# Minibinder mutations against a uroporphyrinogen III synthase domain

A tryptophan, with its broad aromatic ring, is the most distinctive residue of this site on a uroporphyrinogen III synthase domain-containing protein from Pseudomonadota. Near it lie an alanine-rich helix and several charged side chains. The binder was a 70-residue minibinder that met the site with two helices. All structures and binding outcomes here were computed, and none was measured in an assay.

Target sequence: MKGPLSGRCIAVPESRQLDVFAALLERRGAKVLRCPLVDIRDAADPAPVLAWIAEVNAVGCDDLLLFTGEGLQRLLGCIDQHAPAWRAAFVARLAATRIIARGPKPGRVLRELGLKPDVVVEPATSSGMIGYLRDVDLRGRRVGVQLYGTDPNTPLMDFLADAGAVVLPVAPYRYADAADDAAVTTLMQHMAQGAVDAMAFTSLQQVERLFRLADQLGHRQAWQAALSHTVVAAVGPLVAEALARHGVTVRAIPEGSYYMKPLTQALIGALAR

Starting binder: GSDVIEQQIEEIHREIQELARKKYALQKRMRKAKGNREIRRRLRRKIIRLDPIVRRLIKRMERIQKKAQQ

A model of the two together, with the target as the first chain:
Amino acid sequence: MKGPLSGRCIAVPESRQLDVFAALLERRGAKVLRCPLVDIRDAADPAPVLAWIAEVNAVGCDDLLLFTGEGLQRLLGCIDQHAPAWRAAFVARLAATRIIARGPKPGRVLRELGLKPDVVVEPATSSGMIGYLRDVDLRGRRVGVQLYGTDPNTPLMDFLADAGAVVLPVAPYRYADAADDAAVTTLMQHMAQGAVDAMAFTSLQQVERLFRLADQLGHRQAWQAALSHTVVAAVGPLVAEALARHGVTVRAIPEGSYYMKPLTQALIGALAR
Amino acid sequence: GSDVIEQQIEEIHREIQELARKKYALQKRMRKAKGNREIRRRLRRKIIRLDPIVRRLIKRMERIQKKAQQ
């Protein structure tokens, strides 16, 4: 029995959930070309993360901006590994803090602690976060910021500082390259030859690594051409915006929910044409 | 054994907490000194000096915990 993706080859740069996503696509008949672009790791040095946690435990913050569920998970993991006695105090501080989440994923991690965000911003972007905060009086407030990877997010930091906040940023995890540069270049060549029907991006860092490598090797135009021949899917608006900044048109994006199953359905729709 | 290690770690935790509270007090003083650039600059310098002290204490805590697990 053939499925709705039978005869299609789909490149998957996902790393953490690669097997899960590949299985979803393969159950629908696709051939999956695996090329994980990035890996997620704890912060290289846990000391700044622990220092941030200690500051929150000792004096608290008024607001906490959570950019990712991964970041919150990694904060808790850092506590459990390095300072387990701090966990109860940290959870108590989270319960007493106004939590502002960028999108739904931090809420899932909070739920495991018996907590929920006070605000979930729309759109789920840095611009959406700033848009919401523009109407909040931040003068003299202590604002914690759980950063997206190691991105310093200078526009947000400048906004918060100009608004009079005391800003406490933390970067509890980082992205590292997964597949070697030769494997990524080989993927580009297959795409340029028409061997790949779609490529499904599931994180901002996959896009950034791809185009950073393209610039380093002088392959930017070749990648843009290869991607123009391919159905490009993005798991959500953050990834789609990153692709658009690099001149890539996104033809498949899930409606409302930003998970592997809705992304698979968006791919089916786009490839049916 | 483990009582001594736990006491060492607990003392480091207390030192870190006291430095965090000192940083908070300095930040409050800096807010009250709005309009006085020299006082704010001195307070900012004092705040920045605390960060490496806290990080050294954390690194010491890590070494003690690592040795205890060998």

On the binder's first helix, H13 and I16 lay against target W86, K23 formed a salt bridge with target E55, and Y24 rested on target V59 and R142. On its second helix, I58 covered target A47, L50 and A51. Each variant was made from the baseline, the best design up to that point, and compared with it.

## 1. Q65->E

Applied to the starting binder, Q65->E was predicted to be detrimental to binding. Q65, on the second helix, had hydrogen-bonded to the backbone of target H82, whereas glutamate only grazed that residue. A carboxylate cannot donate a hydrogen bond as an amide can, and its charge may also have suited this spot poorly. The baseline kept Q65.

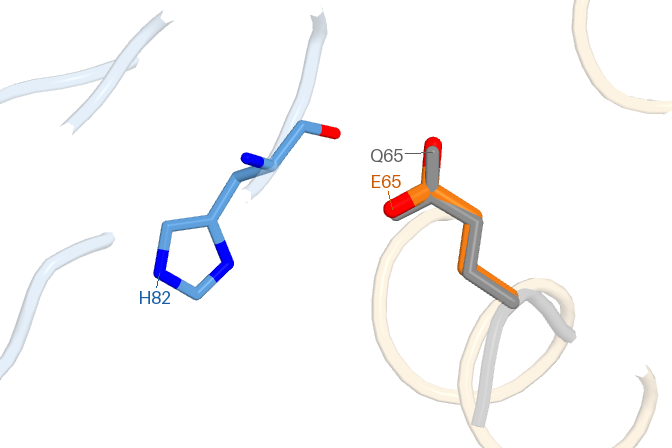
Q65->E beside target H82, with the old side chain in gray, the new one in orange and the target in blue. Here and below, any dashes link polar atoms that lie close in one sampled model; the text follows the consensus of the predictions, so the two can differ.

## 2. Q27->H + K59->R

Q27->H + K59->R, one mutation on each helix, weakened predicted binding. Position 27 traded a hydrogen bond to target R142 for contact with target V166. At 59, arginine retained lysine's salt bridge to target D45 but no longer rested on target A47. The loss could not be assigned to either mutation alone, and the pair was dropped.

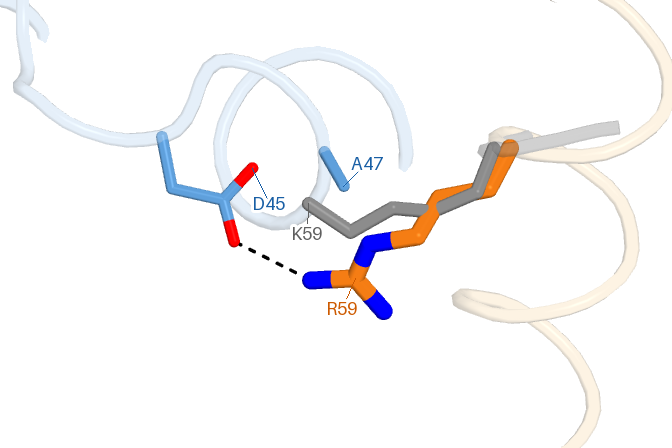
K59->R with target D45 and A47.

## 3. R31->F

After R31->F, the binder was expected to bind about as before. R31, on the first helix, had leaned on target G140, and phenylalanine reached both G140 and R139. The added contact with this loop apparently counted for little, so R31 stayed.

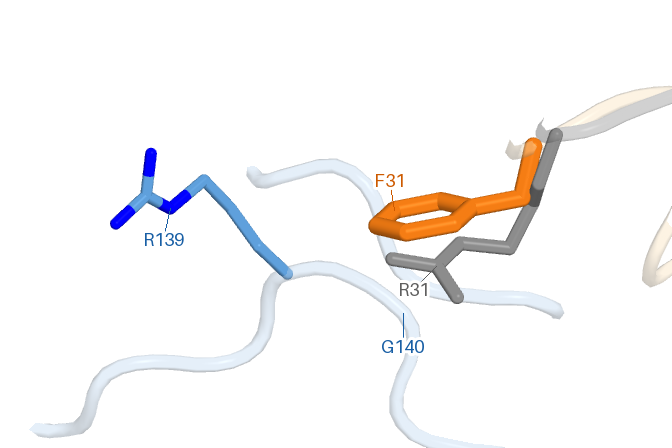
R31->F next to target R139 and G140.

## 4. A20->L + K59->R

The model indicated that A20->L + K59->R strengthened the interface. A20, on the first helix, had only skimmed target A54, E55, A58 and V59, while leucine settled against A54, E55 and A58. R59 kept both the salt bridge to target D45 and the contact with A47. Elsewhere, binder E62 gained contact with target L50, binder V54 left target A51, and Q65 lost its backbone hydrogen bond.

Leucine plausibly filled space left open by the small alanines on both sides, although it was not tested apart from R59. Both mutations entered the baseline.

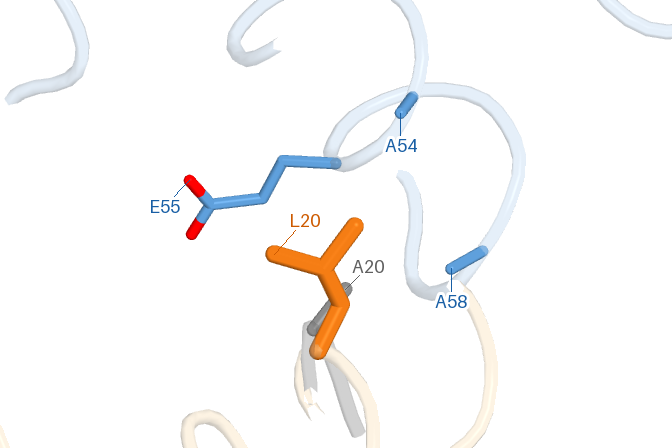
A20->L against target A54, E55 and A58.

## 5. L20->N

In terms of predicted binding, L20->N was a large step backward from the baseline. Leucine had lain against target A54, E55 and A58, but with asparagine the binder could not be placed reliably, so there were no new contacts to read. Asparagine is close to leucine in size, yet its polar amide would probably find few partners between alanine methyl groups. L20 was retained.

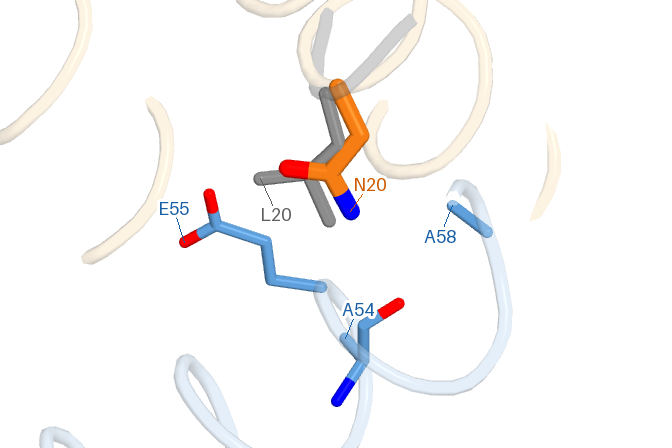
L20->N laid onto the baseline's pose, with target A54, E55 and A58.

## 6. R59->M

R59->M made the binder inferior to the baseline in the prediction. Methionine could not form the salt bridge to target D45 and only brushed A47. Binder K23 also stopped lying against target E55. Lysine and arginine had both paired with D45, which suggested that position 59 needed a positive charge as well as a long side chain. R59 stayed.

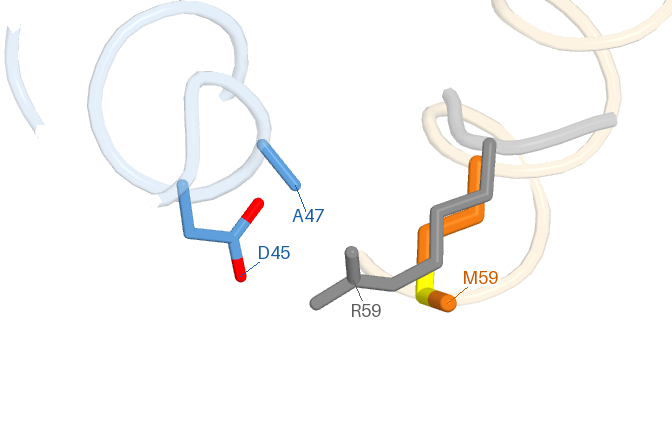
R59->M near target D45 and A47.

## 7. L20->V

L20->V was predicted to be highly detrimental to binding. Valine still met target A54 and E55 but fell short of A58, and the close fit of binder K23 against E55 was lost too. Being nonpolar was evidently not enough. Valine is shorter than leucine and branches next to the backbone, so it probably filled the space less well, and it is also less favorable in a helix. The baseline kept leucine.

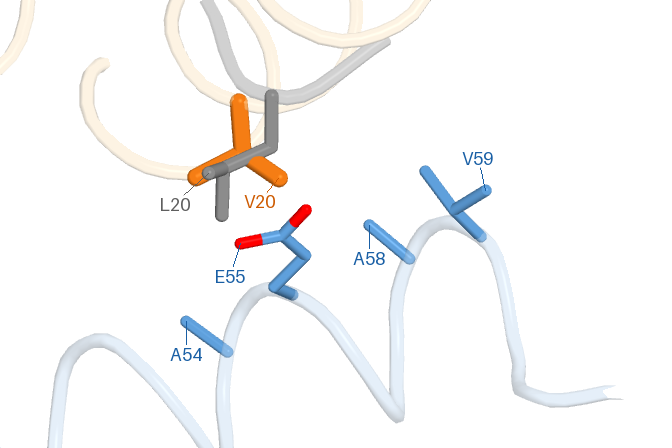
L20->V with target A54, E55, A58 and V59.

## 8. L20->D

The acidic substitution L20->D sharply weakened computed binding. In place of leucine's fit against target A54, E55 and A58, the prediction offered no trustworthy arrangement of the complex. In the baseline's pose, aspartate would put a negative charge on a largely nonpolar patch beside acidic E55, a likely reason for the loss. L20 again remained.

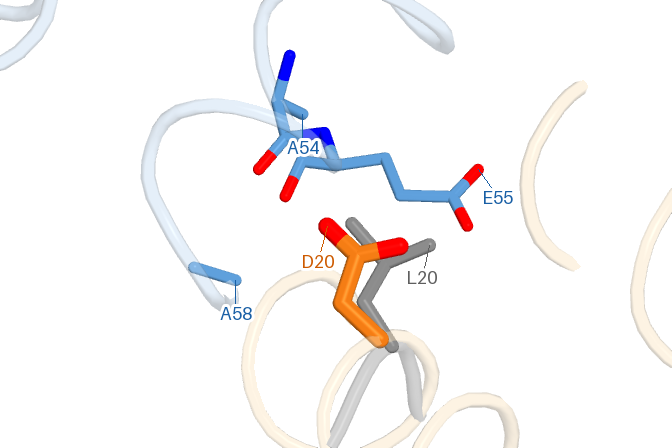
L20->D superimposed on the baseline's pose, beside target A54, E55 and A58.

## 9. E62->M

After E62->M, the binder was expected to bind more tightly. E62, on the second helix, had touched target L50 and hydrogen-bonded to H82. Methionine gave up that bond but nestled among target P46, A47, L50 and H82, and binder Q69 gained a hydrogen bond to the backbone of target Q81.

Proline, alanine and leucine make a nonpolar surface, which presumably suited a flexible hydrophobic side chain better than a carboxylate. M62 joined the baseline.

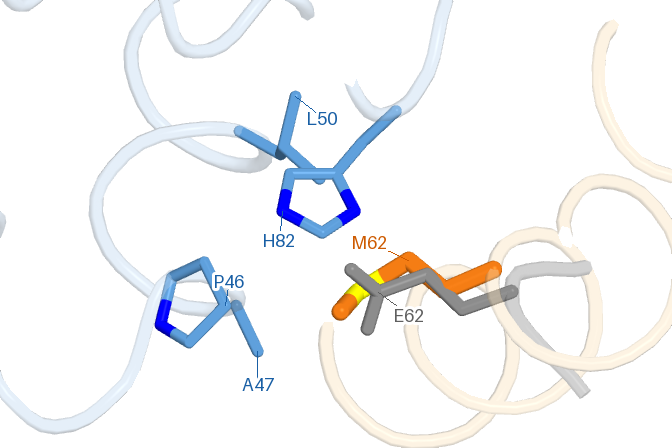
E62->M among target P46, A47, L50 and H82.

## 10. M61->I

According to the model, M61->I left the interface about as strong as before. Isoleucine lay against target W86, as methionine had. Binder R55 gained contact with target A47 and binder I58 with W86, while K23 eased away from target E55. Either nonpolar side chain seemed able to cover the ring, and M61 was kept.

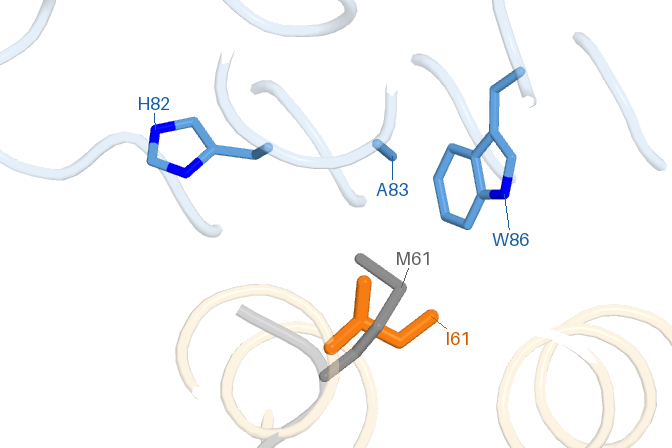
M61->I near target H82, A83 and W86.

## 11. M61->R

For predicted binding, M61->R was neither a gain nor a loss. Arginine preserved the contact with target W86, added one with A83 and hydrogen-bonded to the backbone of H82. Binder I58 also reached W86, but Q69 lost its bond to target Q81. Arginine's long stem may have stood in for methionine while its charged tip found a polar partner. The baseline was unchanged.

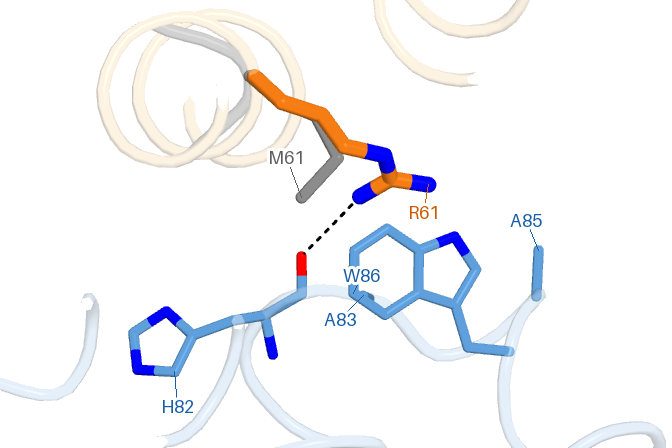
M61->R with target H82, A83, A85 and W86.

## 12. K23->S + Q65->K

K23->S + Q65->K left the binder's predicted binding below that of the baseline. Serine made no lasting contact with the target, so the salt bridge and close fit with target E55 disappeared. Q65 had been resting on target P84, and lysine touched both P84 and H82. Binder M62 also lost target A47, and Q69 lost its bond to Q81.

The missing salt bridge was a plausible cause, but neither mutation was tested alone. Neither was carried forward.

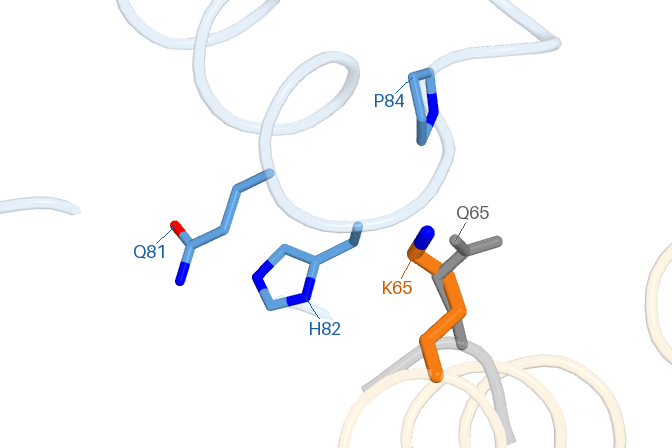
Q65->K beside target Q81, H82 and P84.

## 13. Q27->M

Applied to the baseline, Q27->M was predicted to be neutral for binding. The hydrogen bond to target R142 gave way to a glancing contact with V166. Binder Q17 gained contact with target A58 and binder M61 with A83, while K23 no longer lay along E55. The bond to R142 appeared dispensable, though Q27 stayed in the baseline.

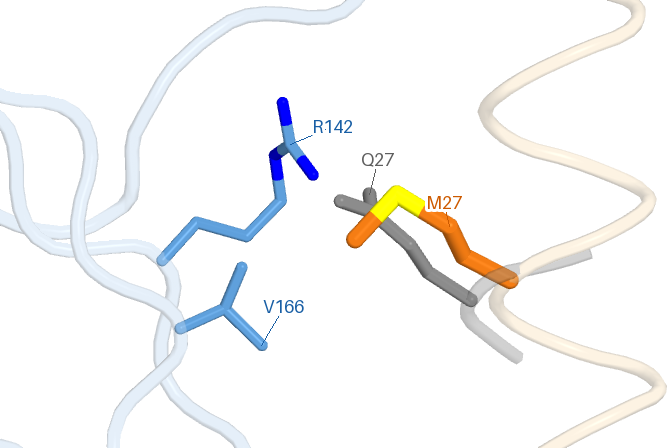
Q27->M near target R142 and V166.

## 14. Q27->G

Q27->G, which removed the side chain altogether, left computed binding about as it was. Glycine lost the bond to target R142 and held no stable contact of its own. Binder R55 picked up target A47, and K23 again loosened against E55.

Glutamine at 27 therefore seemed to contribute little, and loss of its hydrogen bond alone was unlikely to explain the result of variant 2. Glycine was not adopted.

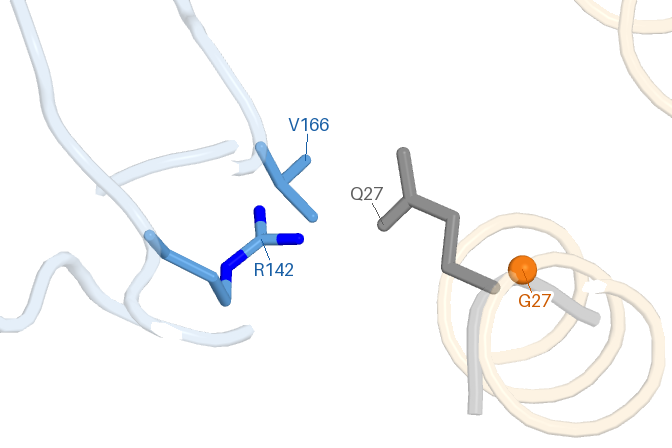
Q27->G with target R142 and V166.

## 15. R31->E

After R31->E, the binder was expected to bind much as the baseline did. R31 by then only skimmed target G140, and glutamate made similarly faint contact with G140 and V166. With basic, aromatic and acidic side chains all tolerated, position 31 probably lay on the fringe of the interface. R31 was kept.

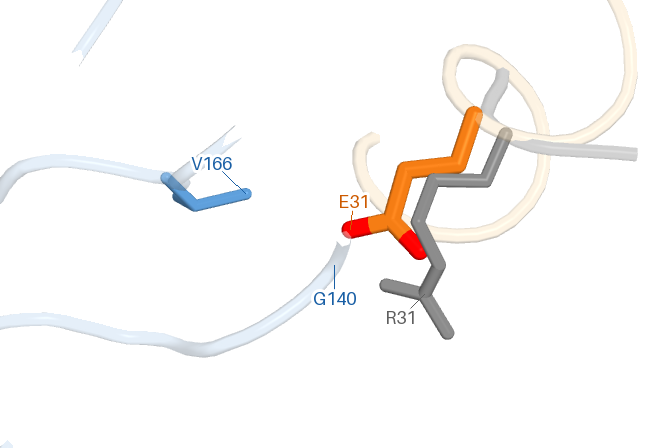
R31->E beside target G140 and V166.

## 16. Q69->E

The model suggested that Q69->E left the strength of the interface intact. Near the end of the second helix, glutamate lost the hydrogen bond to the backbone of target Q81 and merely grazed that residue. Binder M62 also slipped off target A47. A bond so near the binder's terminus may have been too exposed to matter much. Q69 remained.

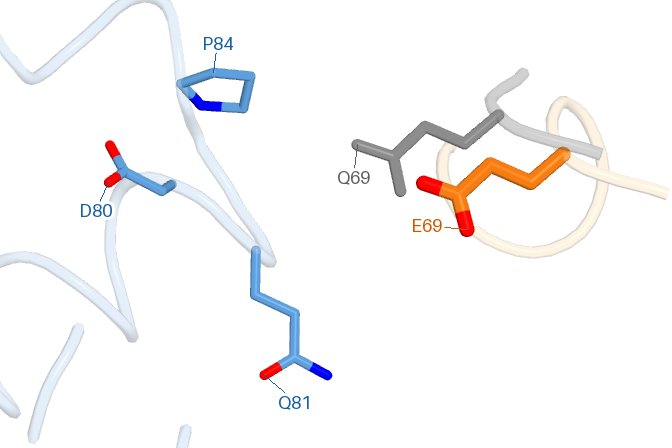
Q69->E near target D80, Q81 and P84.

## 17. R55->M

R55->M put the binder on par with the baseline in predicted binding. R55, on the second helix, had rested on target P48, and methionine covered both P48 and A47. Binder I58 gained contact with target W86, while K23 lost its close fit against E55. Arginine had formed no salt bridge here, so an uncharged chain could apparently do the same job. The mutation was not kept.

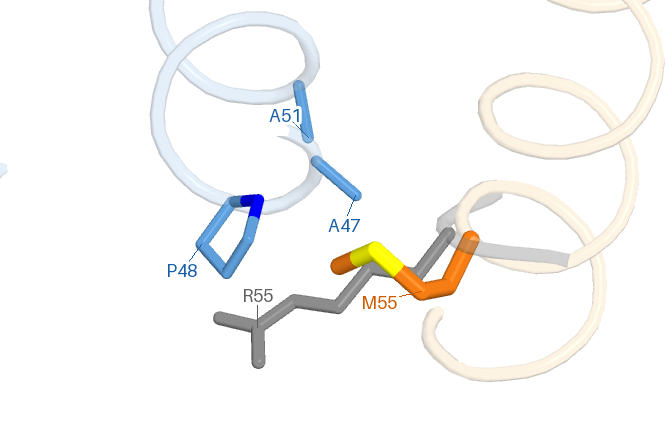
R55->M with target A47, P48 and A51.

## The resulting design

The best design was variant 9, carrying A20->L + K59->R + E62->M. It was predicted to bind better than the starting binder, and its interface was modelled with confidence.

Final binder: GSDVIEQQIEEIHREIQELLRKKYALQKRMRKAKGNREIRRRLRRKIIRLDPIVRRLIRRMMRIQKKAQQ

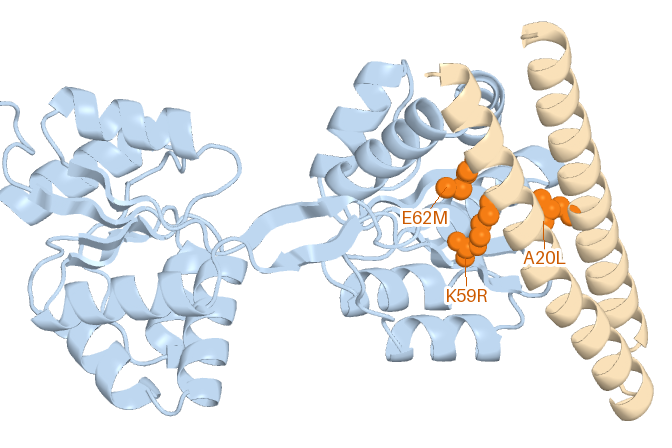
The whole final complex, with the target in pale blue, the binder in pale orange and the side chains that differ from the start as orange spheres.

## What the target wants

The predictions favored nonpolar side chains on two patches: leucine at binder position 20 against target A54, E55 and A58, and methionine at 62 against target P46, A47, L50 and H82. They also favored a positive charge at 59 for target D45 and, less certainly, K23 for target E55. Binder H13, Y24 and I58 held their contacts with target W86, V59 and R142, and A47, L50 and A51 respectively, but were never mutated.

Positions 27, 31, 55, 61 and 69 tolerated every single mutation tried, and extra contacts there brought no predicted gain. The predictions argued most strongly against asparagine, aspartate or valine at 20. They also disfavored removing the charge at 59 and placing glutamate at 62 or 65.